# Substitutions in a minibinder against HigA

The target was the addiction module antidote protein HigA from Prevotellaceae, or possibly one domain of it.

Target sequence: MSNIYNPYDIEPFEPTHPGELLGDELEARGLTQRKFAETIGISCSVLNEVIKGKRPVTPELAFKIEAAMGTKAYIWVELQTQYNYWTAKKSKKLSVLLDQIRKSVAVL

Starting binder: MFEELERALREAADRAGFAGAFRRGVRFLRAARRAFDAGDSDDGEAELFRIEELFRPVVSPDDAETVTDAVFDIVRDQRRRRQ

Predicted complex (target, then binder):
């Protein structure tokens, strides 16, 4: 085991959006998306988009989740950060832009 | 080795209060087993690494280490079988 583990050193096979884990937690607890959305004061449509990975788990949402279920907000924020990082790193569109930046710096 | 990993996932998820993490981890574990049984070793390893990356931020450091060790024991065993 490394004494310094960095989750950004190992490329995941497929980064998991924290919304997927939220959906799993609701299901495990017997909570519908509608009931949970009502409990934490957001629209069911917004919650559904988060669970489907179309919207981020924002820090505000993470604190609402913690208040409702006890799962610590910093965990949700960290999962979202890891997802954003690996999604960006795997983006072919971004990769092209980064190559352009590298060429520009080489001629500075 | 898979049975040891599943037990580690259950204990870690229970202590962390993340029942959904256990359910998702088991899905990855079963997918890895199927992939290895089909000879798709790269896919099997990828599913195992999904377990490690899922659990590391949601469980205690000690439990994360246990899960990671169990994942890499399987990876090393499967790699030896390929050589």
């Amino acid at each position: 085991m490394s004494n310094i583990y960095n989750p950004y050193d190992i490329e995941p096979f497929e980064p998991t959006h924290p919304g997927e884990l939220l959906g799993d937690e609701l299901e495990a607890r017997g909570l519908t998306q509608r009931k949970f959305a009502e409990t934490i004061g957001i629209s069911c449509s917004v919650l559904n988009e988060v669970i489907k990975g179309k919207r981020p788990v924002t820090p505000e949402l993470a604190f609402k989740i913690e208040a409702a279920m006890g799962t610590k907000a910093y965990i949700w924020v960290e999962l979202q950060t890891q997802y954003n990082y690996w999604t960006a790193k795997k983006s072919k569109k971004l990769s092209v832009l980064l190559d352009q930046i590298r060429k520009s710096v080489a001629v500075l | 080795m898979f049975e040891e990993l599943e037990r580690a996932l259950r204990e870690a998820a229970d202590r962390a209060g993340f029942a959904g993490a256990f359910r998702r981890g088991v899905r990855f574990l079963r997918a890895a087993r199927r992939a290895f049984d089909a000879g798709d070793s790269d896919d099997g390893e990828a599913e195992l690494f999904r377990i490690e990356e899922l659990f590391r931020p949601v469980v205690s450091p000690d439990d994360a280490e246990t899960v990671t060790d169990a994942v890499f024991d399987i990876v090393r065993d499967q790699r030896r079988r390929r050589q």

All structures and binding changes here were computed by a prediction model, not measured.

## The binder's loop and helix 2

Of the two, the starting reference and the Phe18Leu+Gly20Arg variant, the better predicted binder was the reference, by far. In the binder's loop, Phe18 had nestled against target Leu21, Glu25, Thr71, Ile75 and Trp76, while the backbone of Gly20 in helix 2 had hydrogen-bonded to target Glu25. The variant could not be placed reliably, and neither substitution could be blamed alone.

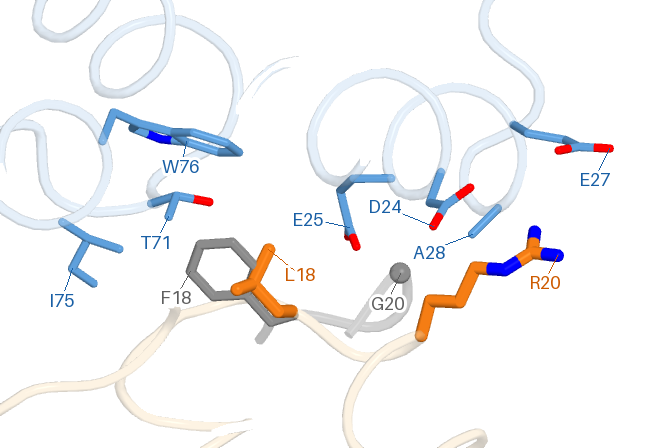
Phe18Leu+Gly20Arg, with old side chains gray, new ones orange, and target residues including Glu25, Ile75 and Trp76 blue. Only one of the repeated predictions is pictured each time, with dashes for its possible hydrogen bonds; only those that persist from model to model count as bonds in the text.

The Arg24Ile variant's modelled interaction lost strength against the reference. Arg24 in helix 2 had formed salt bridges with target Glu20 and Asp24. Isoleucine cannot pair with those acids, which probably explained the loss, although its placement was uncertain.

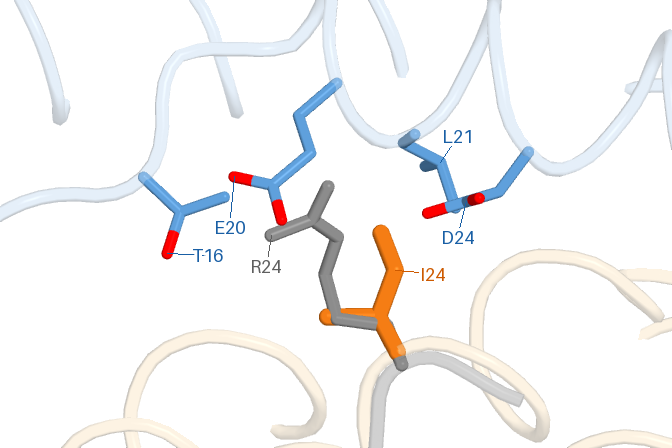
Arg24Ile beside target Glu20 and Asp24.

The Phe18His variant's predicted binding fell far short of the reference. No dependable pose emerged, but the smaller, more polar ring presumably suited the largely hydrophobic patch around binder Phe18 poorly.

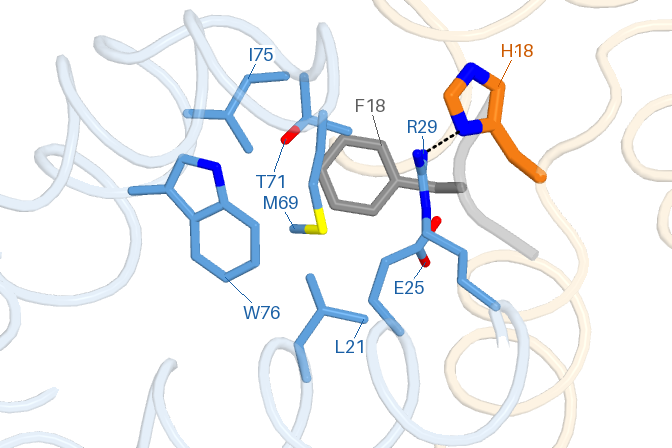
Phe18His with target Leu21, Glu25, Ile75 and Trp76.

## Helix 3 and the target's N-terminal loop

Between the reference and Ala46Ile, neither was clearly the better predicted binder, so alanine stayed. Both side chains reached from helix 3 to target Phe13, and the added bulk found no new partner.

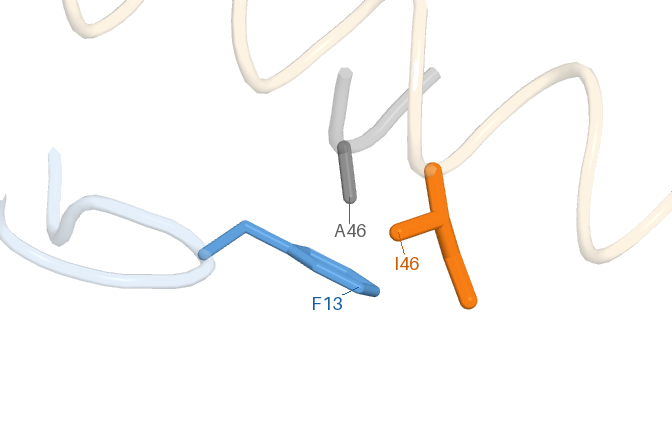
Ala46Ile beside target Phe13.

The Glu53Gln variant's computed interaction gained strength, making it the new reference. This helix 3 side chain moved from target Pro12 to Phe13. Binder Phe49 also picked up target Ile10, while binder Gly17 lost its backbone hydrogen bond to target Arg29. Glutamine keeps glutamate's size without the charge, which may have helped beside a target loop carrying Glu11 and Glu14.

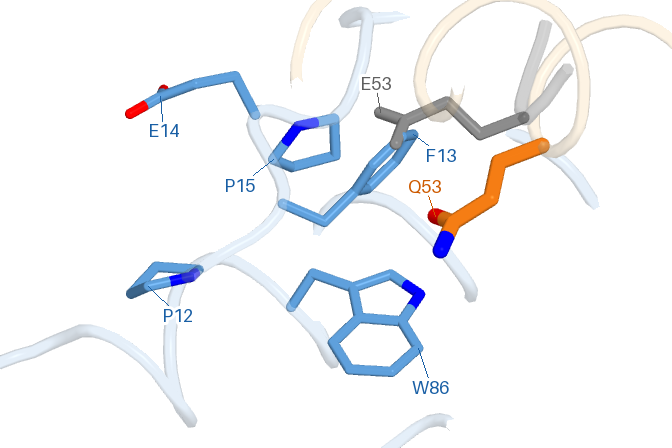
Glu53Gln with target Pro12, Phe13 and Glu14.

## Along helix 2

Gly20Ala greatly underperformed the reference in predicted binding. Alanine kept the backbone hydrogen bond to target Glu25 and pressed against target Asp24 and Glu25. Binder Arg23 gained a hydrogen bond to the target's Asp24 backbone, and binder Arg24 shifted its packing from target Asp24 to Leu21. Even a methyl group apparently disturbed the close fit here.

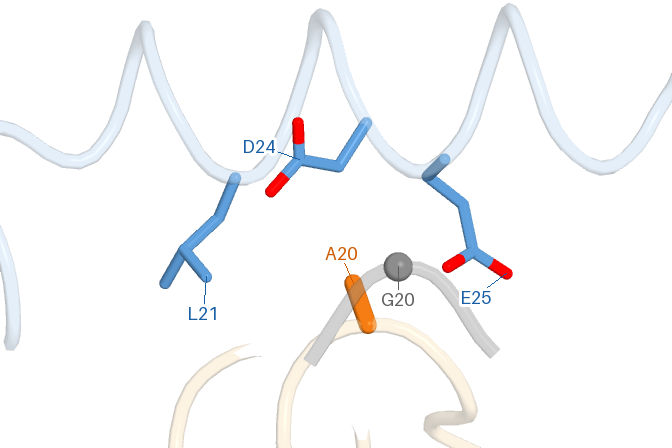
Gly20Ala facing target Leu21, Asp24 and Glu25.

Of the reference and Phe28Tyr, the better predicted binder was the variant, which was carried forward. The helix 2 phenylalanine had rested against target Thr16. Tyrosine kept that contact and added a hydrogen bond to the same residue, so its hydroxyl was the likely source of the gain.

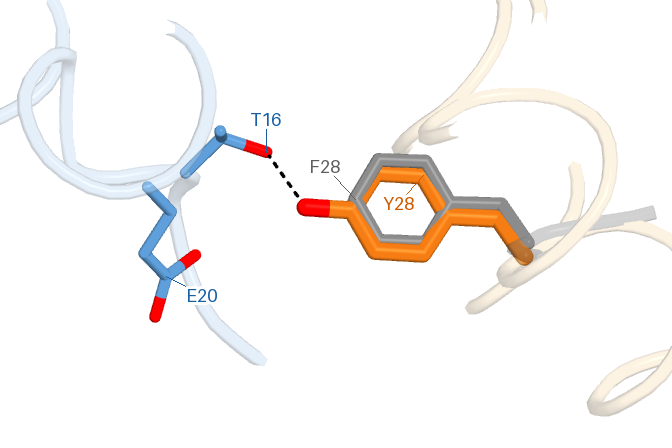
Phe28Tyr with target Thr16 and Glu20.

## Helices 3 and 4

The modelled interaction of Glu47Tyr+Leu54Met weakened relative to the reference. In helix 3, position 47 had no lasting target contact with either side chain. Leu54 had only grazed target Leu21 and Leu79; methionine settled against Leu21, while binder Phe18 lost target Ile75. These contacts did not show which substitution was responsible.

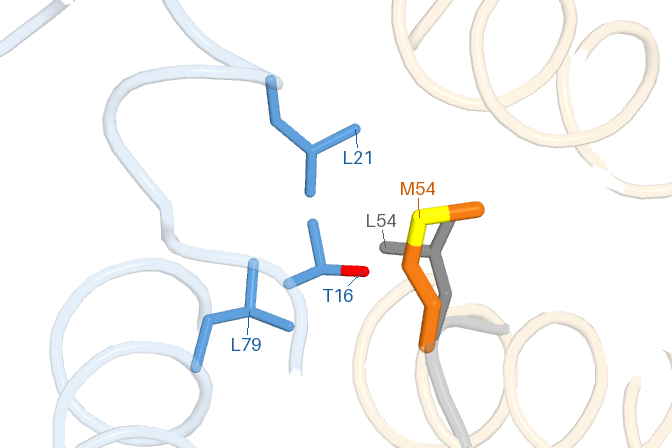
Leu54Met among target Thr16, Leu21 and Leu79.

Predicted binding of Leu54Ile+Asp69Phe paralleled the reference, and the pair was not kept. Ile54 met target Thr16 and Leu21, and Phe69 in helix 4 reached target Ser2, where aspartate had lacked a steady partner. Binder Arg24 gained target Leu21, but binder Phe18 and Gln53 lost target Ile75 and Pro12, respectively. Gains and losses may have cancelled. Since the Ile75 contact disappeared here too, its loss alone was a weak explanation for the previous result.

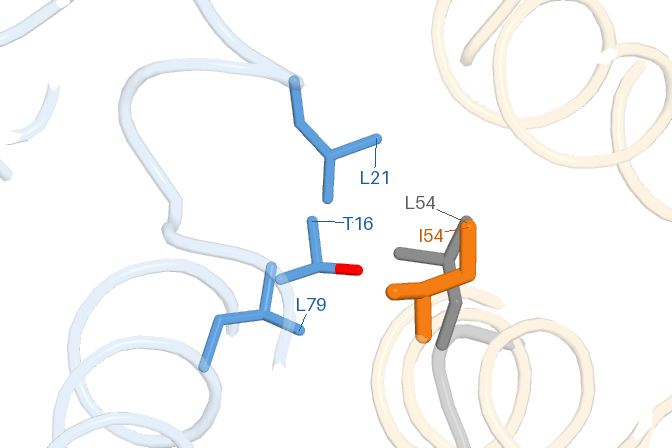
Leu54Ile among target Thr16, Leu21 and Leu79.

Between the reference and Gln53Ile+Arg56Asn, the reference was expected to bind better. In its current model, Gln53 hydrogen-bonded to the backbone of target Ile10 and lay against target Pro12, while Arg56, a turn along helix 3, contacted target Pro7. Ile53 merely brushed target Pro7 and Gln82, and Asn56 hardly reached target Tyr5. Losing the amide at 53, the long side chain at 56, or both could have loosened the hold on this loop.

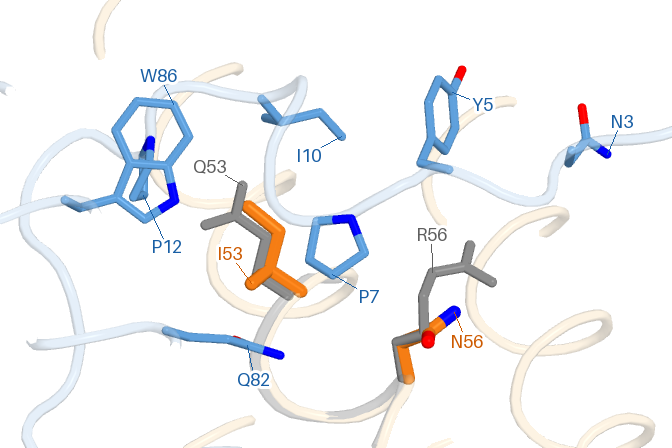
Gln53Ile+Arg56Asn with target Tyr5, Pro7, Ile10, Pro12 and Gln82.

## Around target Glu25

The Gly20Tyr variant's computed interaction lost a great deal of strength against the reference. The ring contacted target Leu21, Glu25 and Trp76 and hydrogen-bonded to target Thr71, but the binder shifted. Its Phe18 lost target Trp76, its Ala19 lost a backbone hydrogen bond to target Glu25, and its Arg23 switched salt bridges from target Glu27 to Glu25. As with alanine, new contacts seemingly failed to make up for crowding.

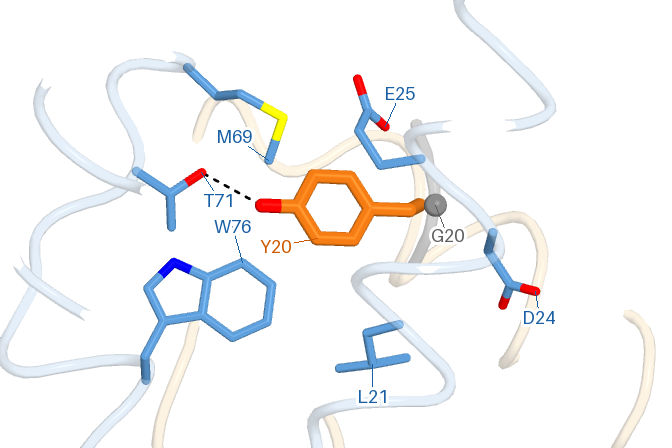
Gly20Tyr with target Leu21, Glu25, Thr71 and Trp76.

Gly20Tyr+Arg24Lys trailed the reference by a wide margin in predicted binding. Binder Arg24 had hydrogen-bonded to the backbone of target Glu20 and paired with target Asp24, near the bond from binder Gly20 to target Glu25. The variant gave no trustworthy pose. Tyrosine alone had already been very costly, so this said little about lysine.

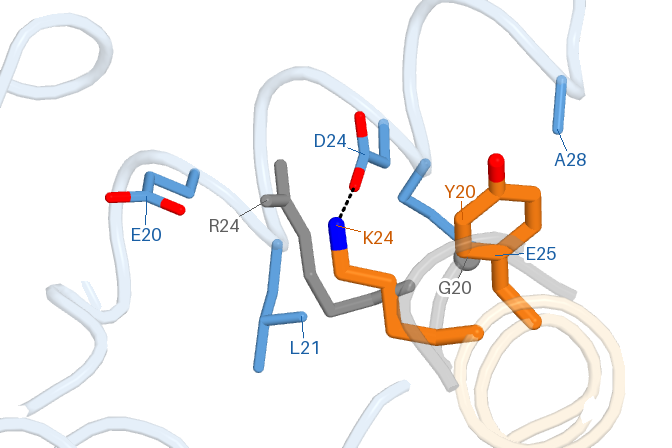
Gly20Tyr+Arg24Lys with target Glu20, Asp24 and Glu25.

Of the reference and Phe18Ser, the stronger modelled binder was the reference. Serine exchanged the ring's broad packing for a hydrogen bond to target Glu25. Binder Ala19 lost its own bond to that residue, and binder Leu54 gained target Leu79. The new polar contact may have softened the loss, but every replacement at 18 pointed to a preference for a large hydrophobic ring.

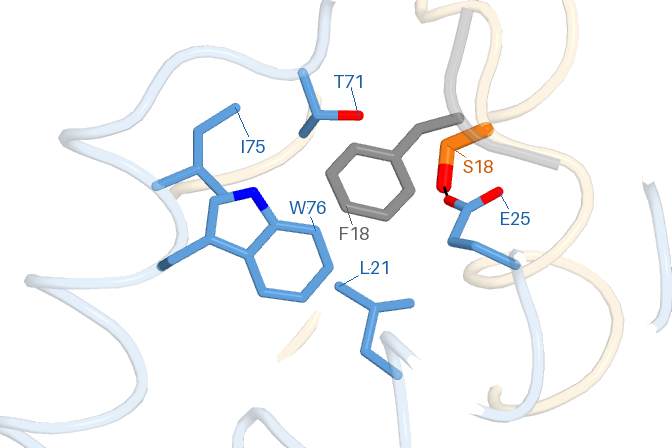
Phe18Ser with target Leu21, Glu25, Ile75 and Trp76.

## The target's Ile10–Thr16 stretch and nearby helices

The Arg50Lys variant's predicted interaction roughly kept the strength of the reference, which stayed in place. In helix 3, lysine still lay against target Glu14 but lacked arginine's hydrogen bond to its backbone. The pose shifted, binder Gln53 moved from target Pro12 to Phe13, and binder Arg23 lost its salt bridge to target Glu27. Neither lost bond appeared essential.

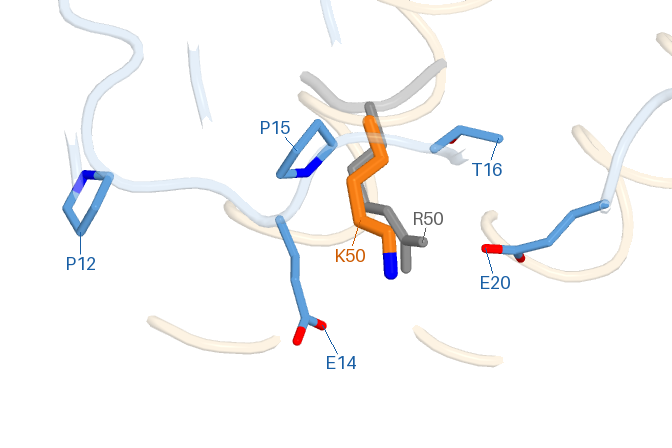
Arg50Lys with target Pro12, Glu14 and Pro15.

Computed binding of Tyr28Thr severely underperformed the reference. Tyrosine had both touched and hydrogen-bonded to target Thr16, whereas threonine made no consistent target contact. A hydroxyl apparently helped only on a side chain long enough to deliver it.

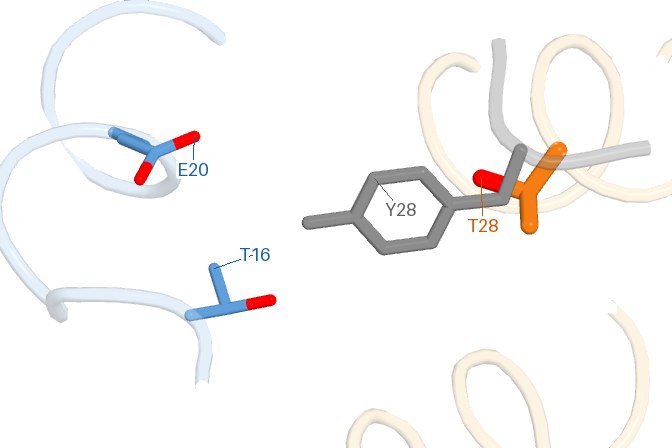
Tyr28Thr with target Thr16 and Glu20.

Between the reference and Ala46Trp, predicted binding favored neither, and alanine was retained. Tryptophan contacted target Pro12 as well as Phe13, while binder Tyr28 lost its packing against target Thr16. Together with isoleucine, this suggested that position 46 tolerated bulk without rewarding it.

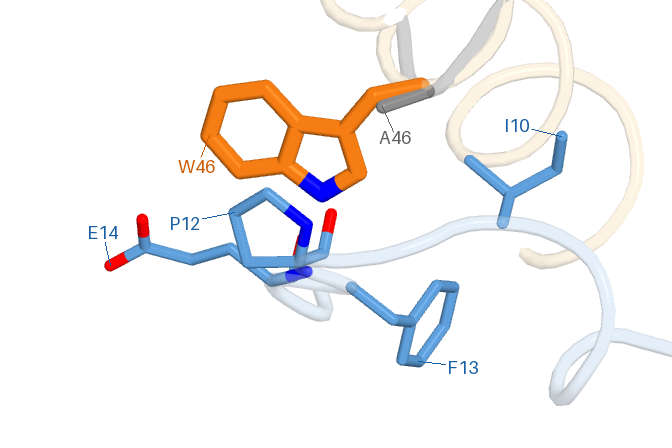
Ala46Trp beside target Pro12 and Phe13.

The modelled interaction of Phe49Ala+Pro57Val gained strength over the reference, and both helix 3 substitutions were kept. Phe49 had touched only target Ile10, whereas Ala49 also met Glu11 and Pro12. Val57 added target Ile75 to proline's contacts with target Glu78 and Leu79. Binder Glu45 gained target Ile10, binder Leu54 gained target Leu79, and binder Arg50 moved its packing from target Glu14 to Pro12. Binder Arg23 lost its salt bridge, and binder Tyr28 kept only its hydrogen bond. Alanine may have let the target loop approach, and valine may have regularized the helix while adding hydrophobic surface, but neither was tested alone.

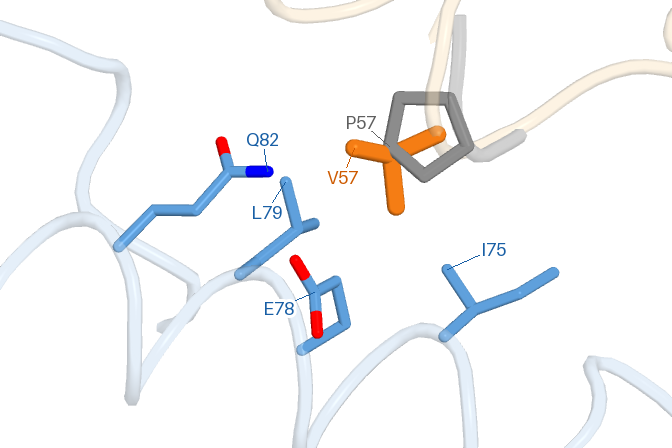
Pro57Val with target Ile75, Glu78 and Leu79.

## The whole interface

The best design carried Phe28Tyr+Phe49Ala+Glu53Gln+Pro57Val and was predicted to bind far better than the start, with a confidently modelled interface.

Final binder: MFEELERALREAADRAGFAGAFRRGVRYLRAARRAFDAGDSDDGEAELARIEQLFRVVVSPDDAETVTDAVFDIVRDQRRRRQ

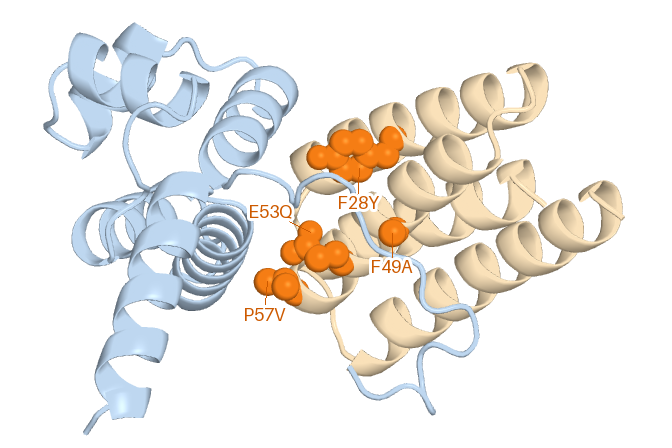
The final complex, with the target pale blue, the binder pale orange, and side chains differing from the start as orange spheres.

In the binder's loop and helix 2, the predictions favored phenylalanine at 18 for the hydrophobic patch around target Leu21, Ile75 and Trp76, and glycine at 20, where the backbone joined that of binder Ala19 in bonding to target Glu25. They also favored arginine at 24 opposite target Asp24, and tyrosine at 28 to reach target Thr16.

On helix 3, they preferred neutral, polar glutamine at 53, which ended up against target Pro15 and hydrogen-bonded to target Gln82, along with small Ala49 and hydrophobic Val57 as a pair. Position 46 accepted larger hydrophobic residues, and 50 accepted lysine. Binder Phe72, Val75, Arg76 and Arg79 in helix 4 gathered around target Tyr8, though their preferences went untested.

The substitutions to avoid, by these predictions, were those adding bulk at 20, placing smaller or more polar residues at 18, removing the charge at 24, or shortening the side chain at 28.